# Side-chain substitutions in a minibinder for a YlxR domain-containing protein

The target is a YlxR domain-containing protein.

Target sequence: MKKRKIPMRKDLLTDTMQPKKELVRIVIDKEKNVSVDPTGKKAGRGAYVSLDPTKIKVAKEKHILDRSLGAKVPDGFYDELYSYVDHQKARKELFGDK

Starting binder sequence: MSEEERKERKKQYKRIYKFMKNFIKRRMEEGESKEEAKKTVLNQLYDLIDGDPIMIEIVQEVLKRKEFQ

Structure prediction before any mutation:
């Protein structure tokens, strides 16, 4: 029987390893543009955050993503990330796993 | 309505109730008033439900609870 391994990634909001499926990938590309990566297919260096809107607000205040992405992350991106995470958390709570 | 449909409707009611309660609590902890949080959660709910008439009826039933009035 083949052994399945669950991909694990560090959740930057809690500094703990979590299943990749339970995290949101964000990407910085070669031109230093930061974006949310809903499909996991965007090229560039990724980081992962938990589905926790309140911790995104804290991350904005503490600029947590700058170090992980190696660039200054604009406040507007944290606002975009909050909206995305808030909506995905709501979808999960209402409909369960996608 | 079949028994399976009745069970599913009760499950959806409990899920929506829990979602609204937790969402409002979180938004108030983030600084919104109860009225602001209530408006926000309803906007999110109706967006995610996308016109499903059964889910709309369930939301309206949940809204009758005292803690949302």
């Amino acid at each position: 029987m083949k052994k399945r391994k669950i991909p694990m990634r560090k959740d930057l909001l809690t500094d703990t390893m979590q299943p990749k499926k339970e995290l949101v990938r964000i990407v910085i590309d070669k031109e230093k543009n930061v974006s949310v990566d809903p499909t996991g297919k965007k090229a560039g260096r990724g980081a992962y955050v938990s589905l926790d809107p309140t911790k995104i607000k804290v991350a904005k205040e503490k600029h947590i993503l700058d170090r992980s992405l190696g660039a200054k992350v604009p406040d507007g991106f944290y606002d975009e990330l909050y909206s995305y995470v808030d909506h995905q958390k709501a979808r999960k709570e209402l409909f369960g796993d996608k | 309505m079949s028994e399976e449909e009745r069970k599913e409707r009760k499950k959806q009611y409990k899920r929506i109730y829990k979602f609204m309660k937790n969402f409002i609590k979180r938004r108030m902890e983030e600084g919104e008033s109860k009225e602001e949080a209530k408006k926000t959660v309803l906007n999110q709910l109706y967006d995610l439900i996308d016109g499903d008439p059964i889910m709309i009826e369930i939301v309206q039933e949940v809204l009758k609870r005292k803690e949302f009035q």

All structures and binding outcomes here come from computation, and none has been measured.

## Step 1: Positions 30 and 47

The binder's glutamate 30 changes to methionine, and aspartate 47 to asparagine. Glu30 hydrogen-bonds to the target's Thr54 and Tyr82 and lies against Lys57, while Asp47 hydrogen-bonds to the target's His87.

Computed binding goes down sharply, so the starting design remains the current lead. The variant has no reliable placement on the target. Both substitutions remove a negative charge, and methionine is a poor hydrogen-bond partner, which may explain the loss.

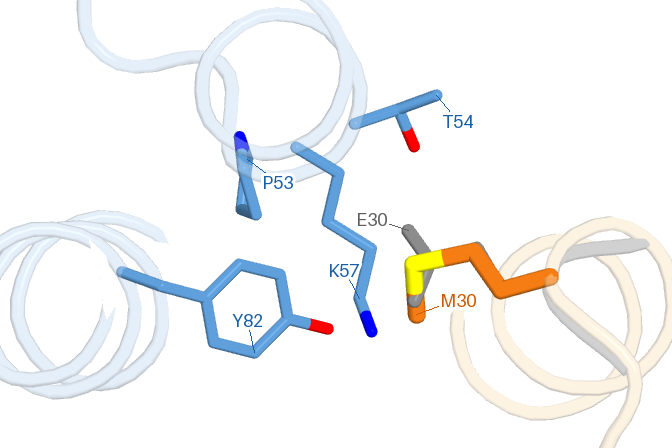
Glutamate 30 to methionine, overlaid on the earlier pose, with the old side chain gray, the new one orange, and the target's Pro53, Thr54, Lys57 and Tyr82 blue. Dashes in these pictures mark polar contacts in a single prediction; the text counts only contacts that most of the models share.

## Step 2: Positions 19 and 48

Phenylalanine 19 becomes isoleucine, and leucine 48 becomes glutamate. Phe19 rests on the target's Ala90, Glu93 and Leu94, and Leu48 nestles among its His87, Ala90, Arg91, Leu94 and Phe95.

The pair is predicted to diminish binding greatly and is dropped. The new contacts cannot be read with confidence. Glutamate probably pays a price for shedding water in a largely nonpolar site, and isoleucine may cover less surface than the ring.

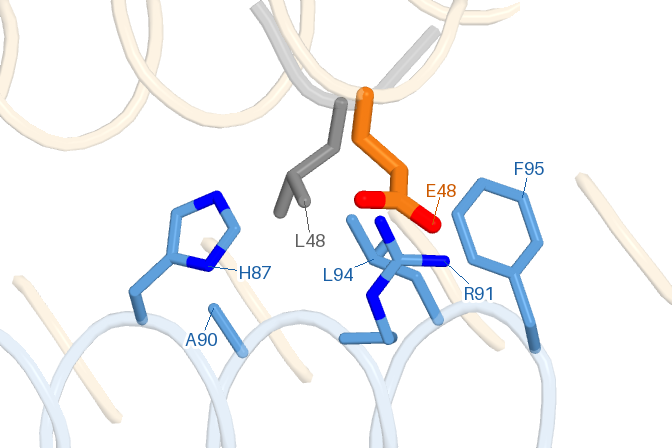
Leucine 48 to glutamate, overlaid on the earlier pose, by the target's His87, Ala90, Arg91, Leu94 and Phe95.

## Step 3: Positions 27 and 47

The substitutions are arginine 27 to glutamine and aspartate 47 to glutamate. Arg27 leans on the target's Tyr82 and forms a salt bridge with its Asp86; Asp47 bonds to the target's His87.

Computed binding falls far below the current lead, and neither is kept. The docking is uncertain, but neutral glutamine cannot make a salt bridge, and glutamate's extra carbon could misplace the acid group.

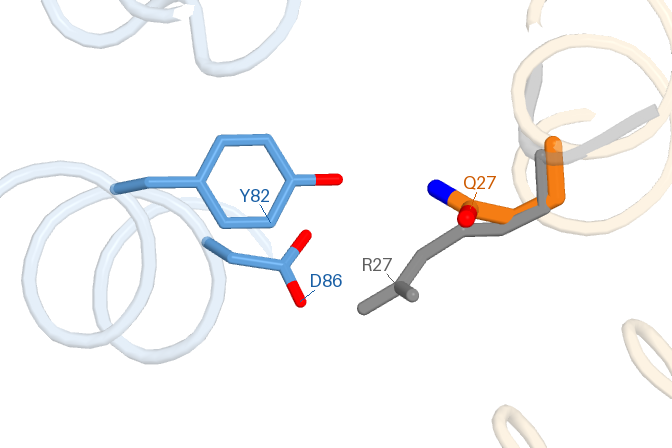
Arginine 27 to glutamine, overlaid on the earlier pose, beside the target's Tyr82 and Asp86.

## Step 4: Positions 15 and 16

In the binder's first helix, arginine 15 changes to lysine and isoleucine 16 to arginine. Arg15 lies along the target's Glu93 and Leu94 and hydrogen-bonds to the Leu94 backbone. Ile16 only grazes that leucine.

A large drop in computed binding leaves the current lead in place. No dependable pose emerges. Lysine keeps the charge but lacks arginine's broad, flat tip, so shape may matter; the new charge at 16 could also interfere.

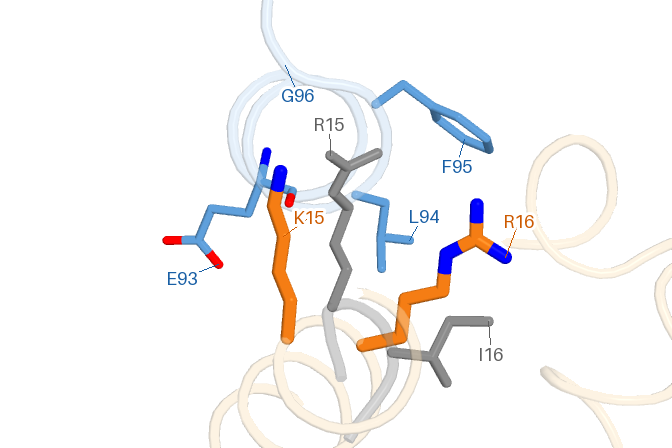
Arginine 15 to lysine and isoleucine 16 to arginine, near the target's Glu93, Leu94, Phe95 and Gly96.

## Step 5: Positions 30 and 44

Glutamate 30 to methionine is paired with glutamine 44 to isoleucine. Glu30 bonds to the target's Thr54 and Tyr82, and Gln44, in the second helix, hydrogen-bonds to its Asp86.

Together they are predicted to diminish binding severely and are discarded. The binder's position is unresolved. Met30 now features in two losses, which casts suspicion on it and leaves the effect of Ile44 unknown.

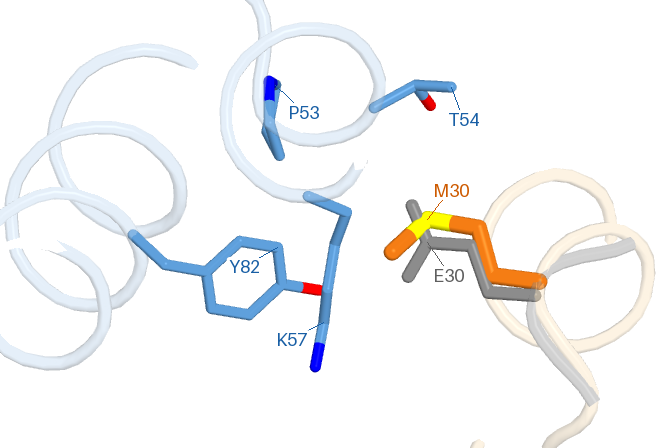
Glutamate 30 to methionine, with the target's Pro53, Thr54, Lys57 and Tyr82.

## Step 6: Positions 27 and 48

Arginine 27 becomes proline, and leucine 48 becomes alanine. Arg27 pairs with the target's Asp86, while Leu48 fills the patch around its Ala90, Leu94 and Phe95.

Computed binding goes down steeply, and the current lead stands. There is no trustworthy complex to inspect. Proline removes the charge and tends to break helices, and alanine likely leaves a gap; either could be enough.

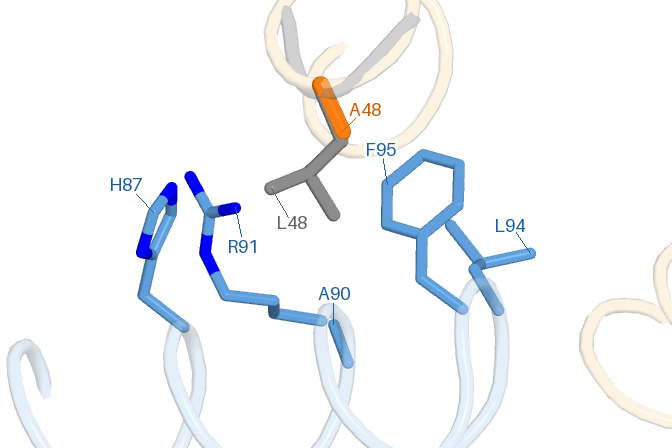
Leucine 48 to alanine, overlaid on the earlier pose, facing the target's His87, Ala90, Arg91, Leu94 and Phe95.

## Step 7: Positions 15 and 30

This step takes arginine 15 to histidine and glutamate 30 to tryptophan. Arg15 reaches the backbone of the target's Leu94, and Glu30 sits among its Thr54, Lys57 and Tyr82.

The variant is set aside, with computed binding much lower. Its contacts are undetermined. Histidine may be too short to reach the backbone, and tryptophan, like methionine, offers no acid group to the target's hydroxyls.

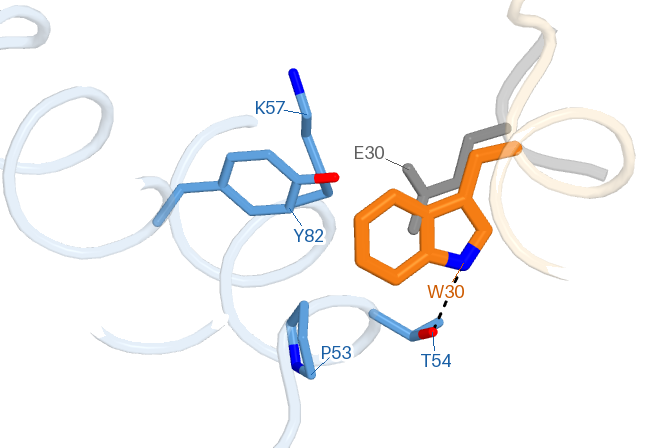
Glutamate 30 to tryptophan, near the target's Pro53, Thr54, Lys57 and Tyr82.

## Step 8: Positions 19 and 27

Phenylalanine 19 changes to leucine, and arginine 27 to glutamine. Phe19 covers the target's Ala90, Glu93 and Leu94; Arg27 meets its Tyr82 and Asp86.

These substitutions are predicted to diminish binding heavily and go no further. The model finds no convincing arrangement. Leucine stays hydrophobic but may fit less well than a flat ring, although the missing salt bridge could account for the result alone.

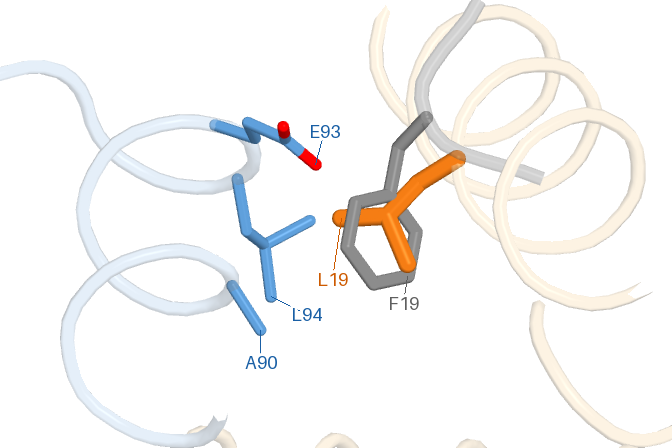
Phenylalanine 19 to leucine, opposite the target's Ala90, Glu93 and Leu94.

## Step 9: Positions 19 and 44

Here phenylalanine 19 becomes glutamine, and glutamine 44 becomes leucine. The old residues respectively pack around the target's Leu94 and hydrogen-bond to its Asp86.

Again computed binding goes down a long way, leaving the current lead unchanged. The pose is unreliable. A polar amide is probably a poor cover for the target's Ala90 and Leu94, and Leu44 cannot be judged separately.

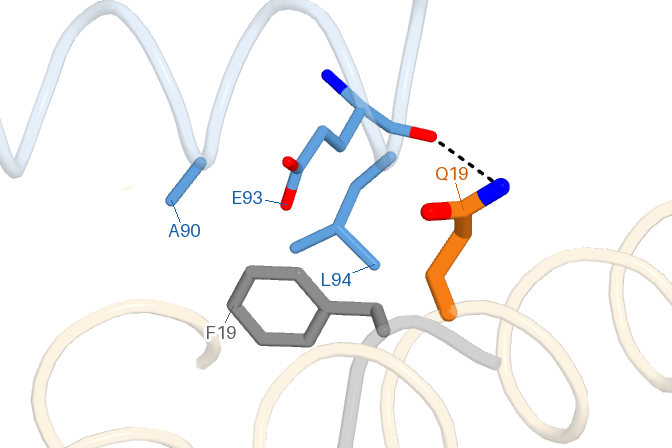
Phenylalanine 19 to glutamine, with the target's Ala90, Glu93 and Leu94.

## Step 10: Positions 29 and 55

Glutamate 29 changes to lysine, and methionine 55 to leucine. Glu29 has no persistent partner on the target, and Met55, in the third helix, brushes the target's Phe95.

The pair is predicted to boost binding, and this variant becomes the current lead. Lys29 also stays clear of the target, and Leu55 touches Phe95 just as lightly, so the contacts do not explain the gain. Less flexible leucine or the altered surface charge might help.

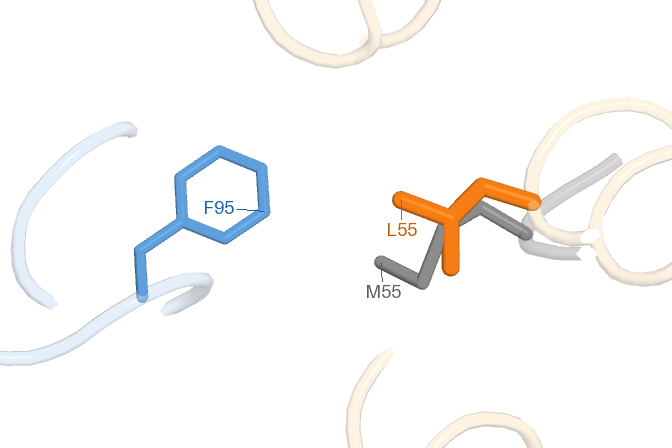
Methionine 55 to leucine, beside the target's Phe95.

## Step 11: Positions 19 and 22

The substitutions are phenylalanine 19 to alanine and asparagine 22 to aspartate. Phe19 lies on the target's Ala90, Glu93 and Leu94, whereas Asn22 makes no regular contact.

Computed binding drops far below the new lead, and the pair is rejected. No clear binding mode remains. Loss of the ring is the likelier cause, since alanine's methyl group covers so little surface.

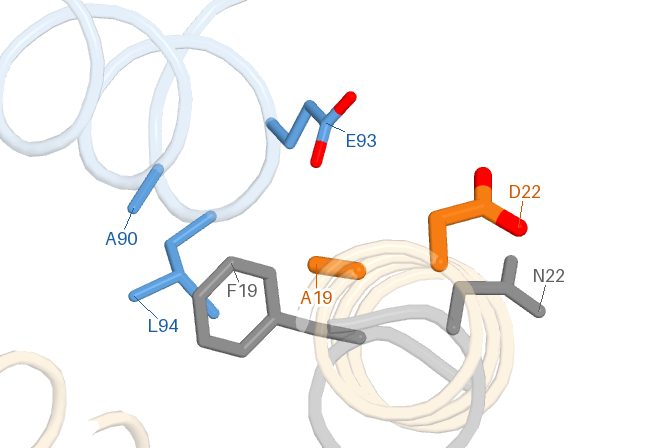
Phenylalanine 19 to alanine and asparagine 22 to aspartate, with the target's Ala90, Glu93 and Leu94.

## Step 12: Positions 9 and 26

Arginine 9 becomes tyrosine, and arginine 26 becomes aspartate. Arg9 has no lasting target contact. Arg26 rests against the target's Pro53, hydrogen-bonds to Tyr82 and forms a salt bridge with Asp86.

The combination is predicted to diminish binding drastically and is not retained. Its placement is doubtful. Asp26 probably loses the reach of arginine and turns attraction to the target's Asp86 into repulsion.

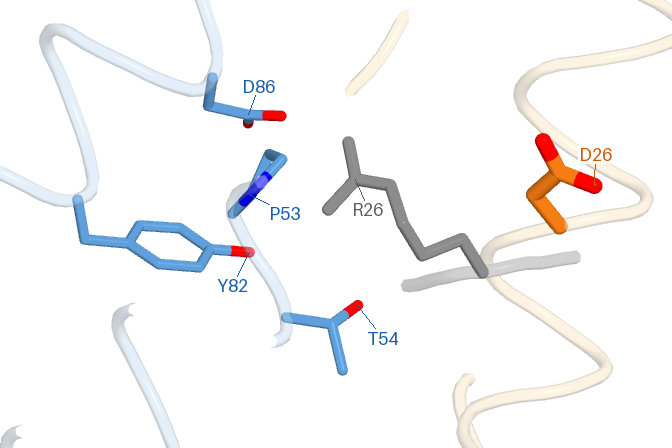
Arginine 26 to aspartate, near the target's Pro53, Thr54, Tyr82 and Asp86.

## Step 13: Positions 15 and 26

Arginine 15 changes to phenylalanine, and arginine 26 to methionine. In the current lead, Arg15 lies against the target's Leu94, and Arg26 engages its Pro53, Tyr82 and Asp86.

With computed binding far down, the current lead holds. The new contacts cannot be assigned. Both replacements can pack, but neither donates a side-chain hydrogen bond or carries a charge, suggesting that bulk alone does not replace these arginines.

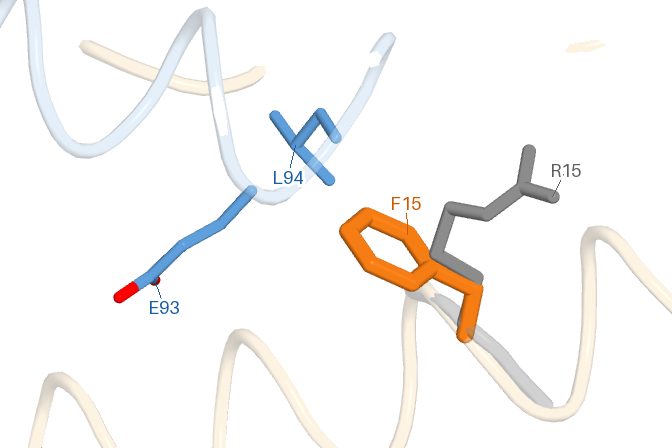
Arginine 15 to phenylalanine, overlaid on the earlier pose, by the target's Glu93 and Leu94.

## Step 14: Positions 19 and 26

Phenylalanine 19 to alanine is combined with arginine 26 to aspartate. Phe19 packs on the target's Ala90, Glu93 and Leu94, and Arg26 pairs with its Asp86.

Computed binding goes down by a wide margin, and both are dropped. The complex is poorly defined, plausibly because a nonpolar anchor and a salt bridge disappear together.

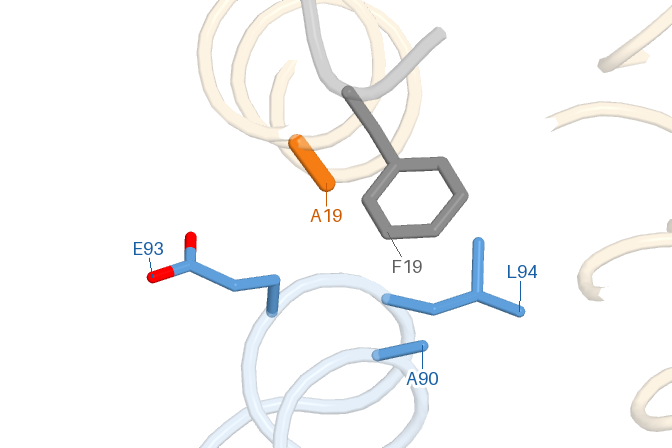
Phenylalanine 19 to alanine, facing the target's Ala90, Glu93 and Leu94.

## Step 15: Positions 40 and 44

In the second helix, threonine 40 becomes aspartate and glutamine 44 becomes valine. Thr40 has no consistent target contact, while Gln44 hydrogen-bonds to the target's Asp86 and now also rests on His87.

Computed binding goes up, and both substitutions join the current lead. Asp40 remains out of contact, and Val44 only skims the target's Asp86 and Ala90. Elsewhere, the binder's Glu30 gains packing against the target's Thr54, and its Phe23 loses contact with Asp86.

The Gln44 hydrogen bond thus appears dispensable, and the earlier losses with isoleucine and leucine may have come from their partner substitutions. A small shift in seating could underlie the gain, but neither substitution can be credited alone.

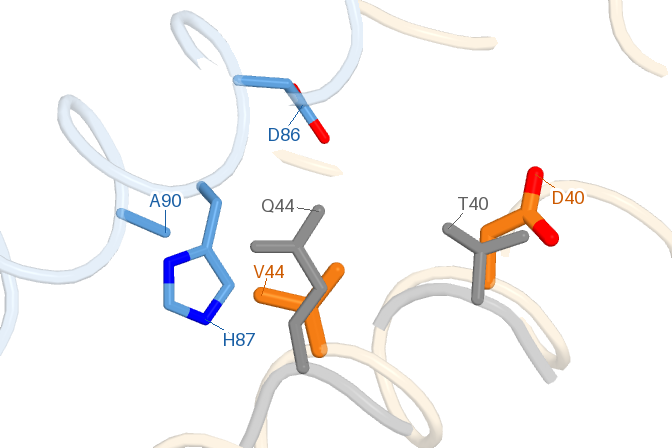
Glutamine 44 to valine and threonine 40 to aspartate, with the target's Asp86, His87 and Ala90.

## Step 16: Positions 22 and 59

Asparagine 22 changes to aspartate, and valine 59, in the third helix, to threonine. Neither old residue holds a contact with the target.

This pair is predicted to boost binding and is carried into the current lead. The new residues do not engage the target either, so contacts offer no explanation. Asp22 is tolerated here, which points further to Ala19 as the cause of the loss in step 11.

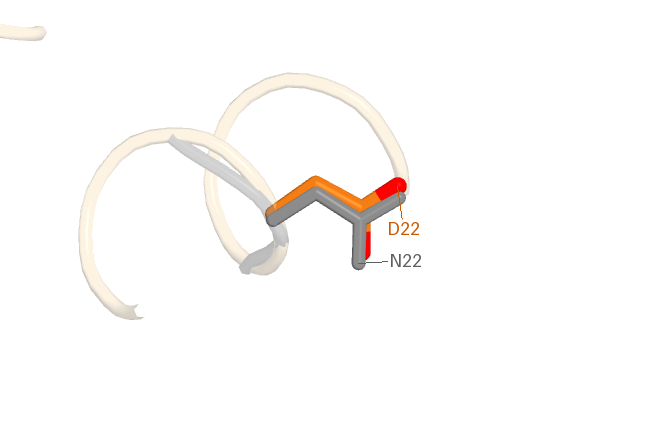
Asparagine 22 to aspartate, with no target residue near enough to be drawn.

## Step 17: Positions 19 and 66

Phenylalanine 19 becomes alanine, and lysine 66 becomes proline. Phe19 still sits on the target's Ala90, Glu93 and Leu94; Lys66 lies in a loop without a stable target contact.

A steep fall in computed binding keeps the current lead as it is. The variant cannot be placed with any certainty. Ala19 has now lost with three different partners, making the missing ring the probable cause.

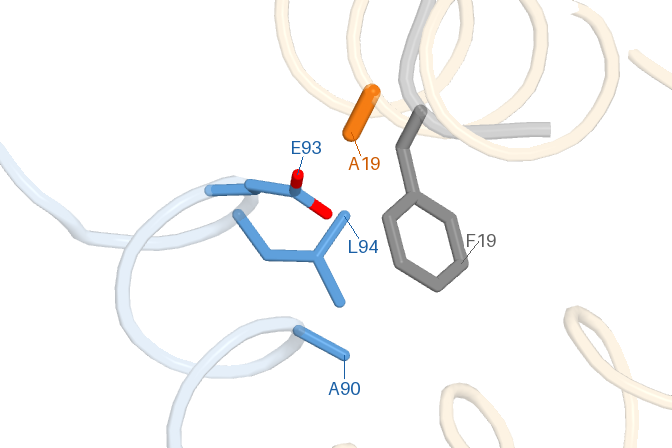
Phenylalanine 19 to alanine, next to the target's Ala90, Glu93 and Leu94.

## What the predictions favor

The best design overall is the lead from step 16, which carries Asp22, Lys29, Asp40, Val44, Leu55 and Thr59. Its computed binding is far above that of the starting design, and its interface is modelled with confidence.

Final binder sequence: MSEEERKERKKQYKRIYKFMKDFIKRRMKEGESKEEAKKDVLNVLYDLIDGDPILIEITQEVLKRKEFQ

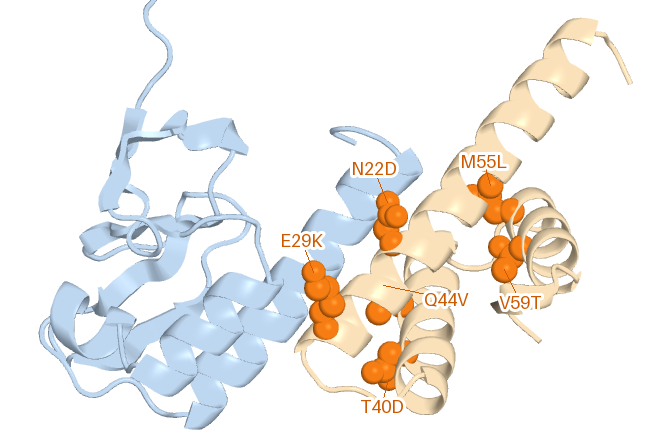
The final complex, with the target pale blue, the binder pale orange, and side chains that differ from the start as orange spheres.

The predictions favor nonpolar cover for the target's helical surface around Ala90, Leu94 and Phe95. The binder supplies it with an aromatic ring at 19 and leucines at 45 and 48, with Leu55 now packing on Phe95. Arg15 adds a hydrogen bond to the Leu94 backbone.

The neighboring polar site appears to want matched charges and hydrogen bonds. The binder's Arg26 and Arg27 both form salt bridges with the target's Asp86 and bond to Tyr82. Its Glu30 bonds to the target's Thr54 and Tyr82 beside Lys57, and its Asp47 bonds to His87, against which Val44 now packs.

Because substitutions came in pairs, advice on single positions is an inference. The predictions favor keeping the ring at 19, leucine at 48, arginines at 15, 26 and 27, glutamate at 30 and aspartate at 47, since even conservative swaps among these appear only in variants with much weaker computed binding. Change is better tolerated at 44 and around the margins. Avoid shrinking the nonpolar anchors or making them polar, placing proline in the contact helix, and neutralizing or reversing the charges that face the target's Asp86.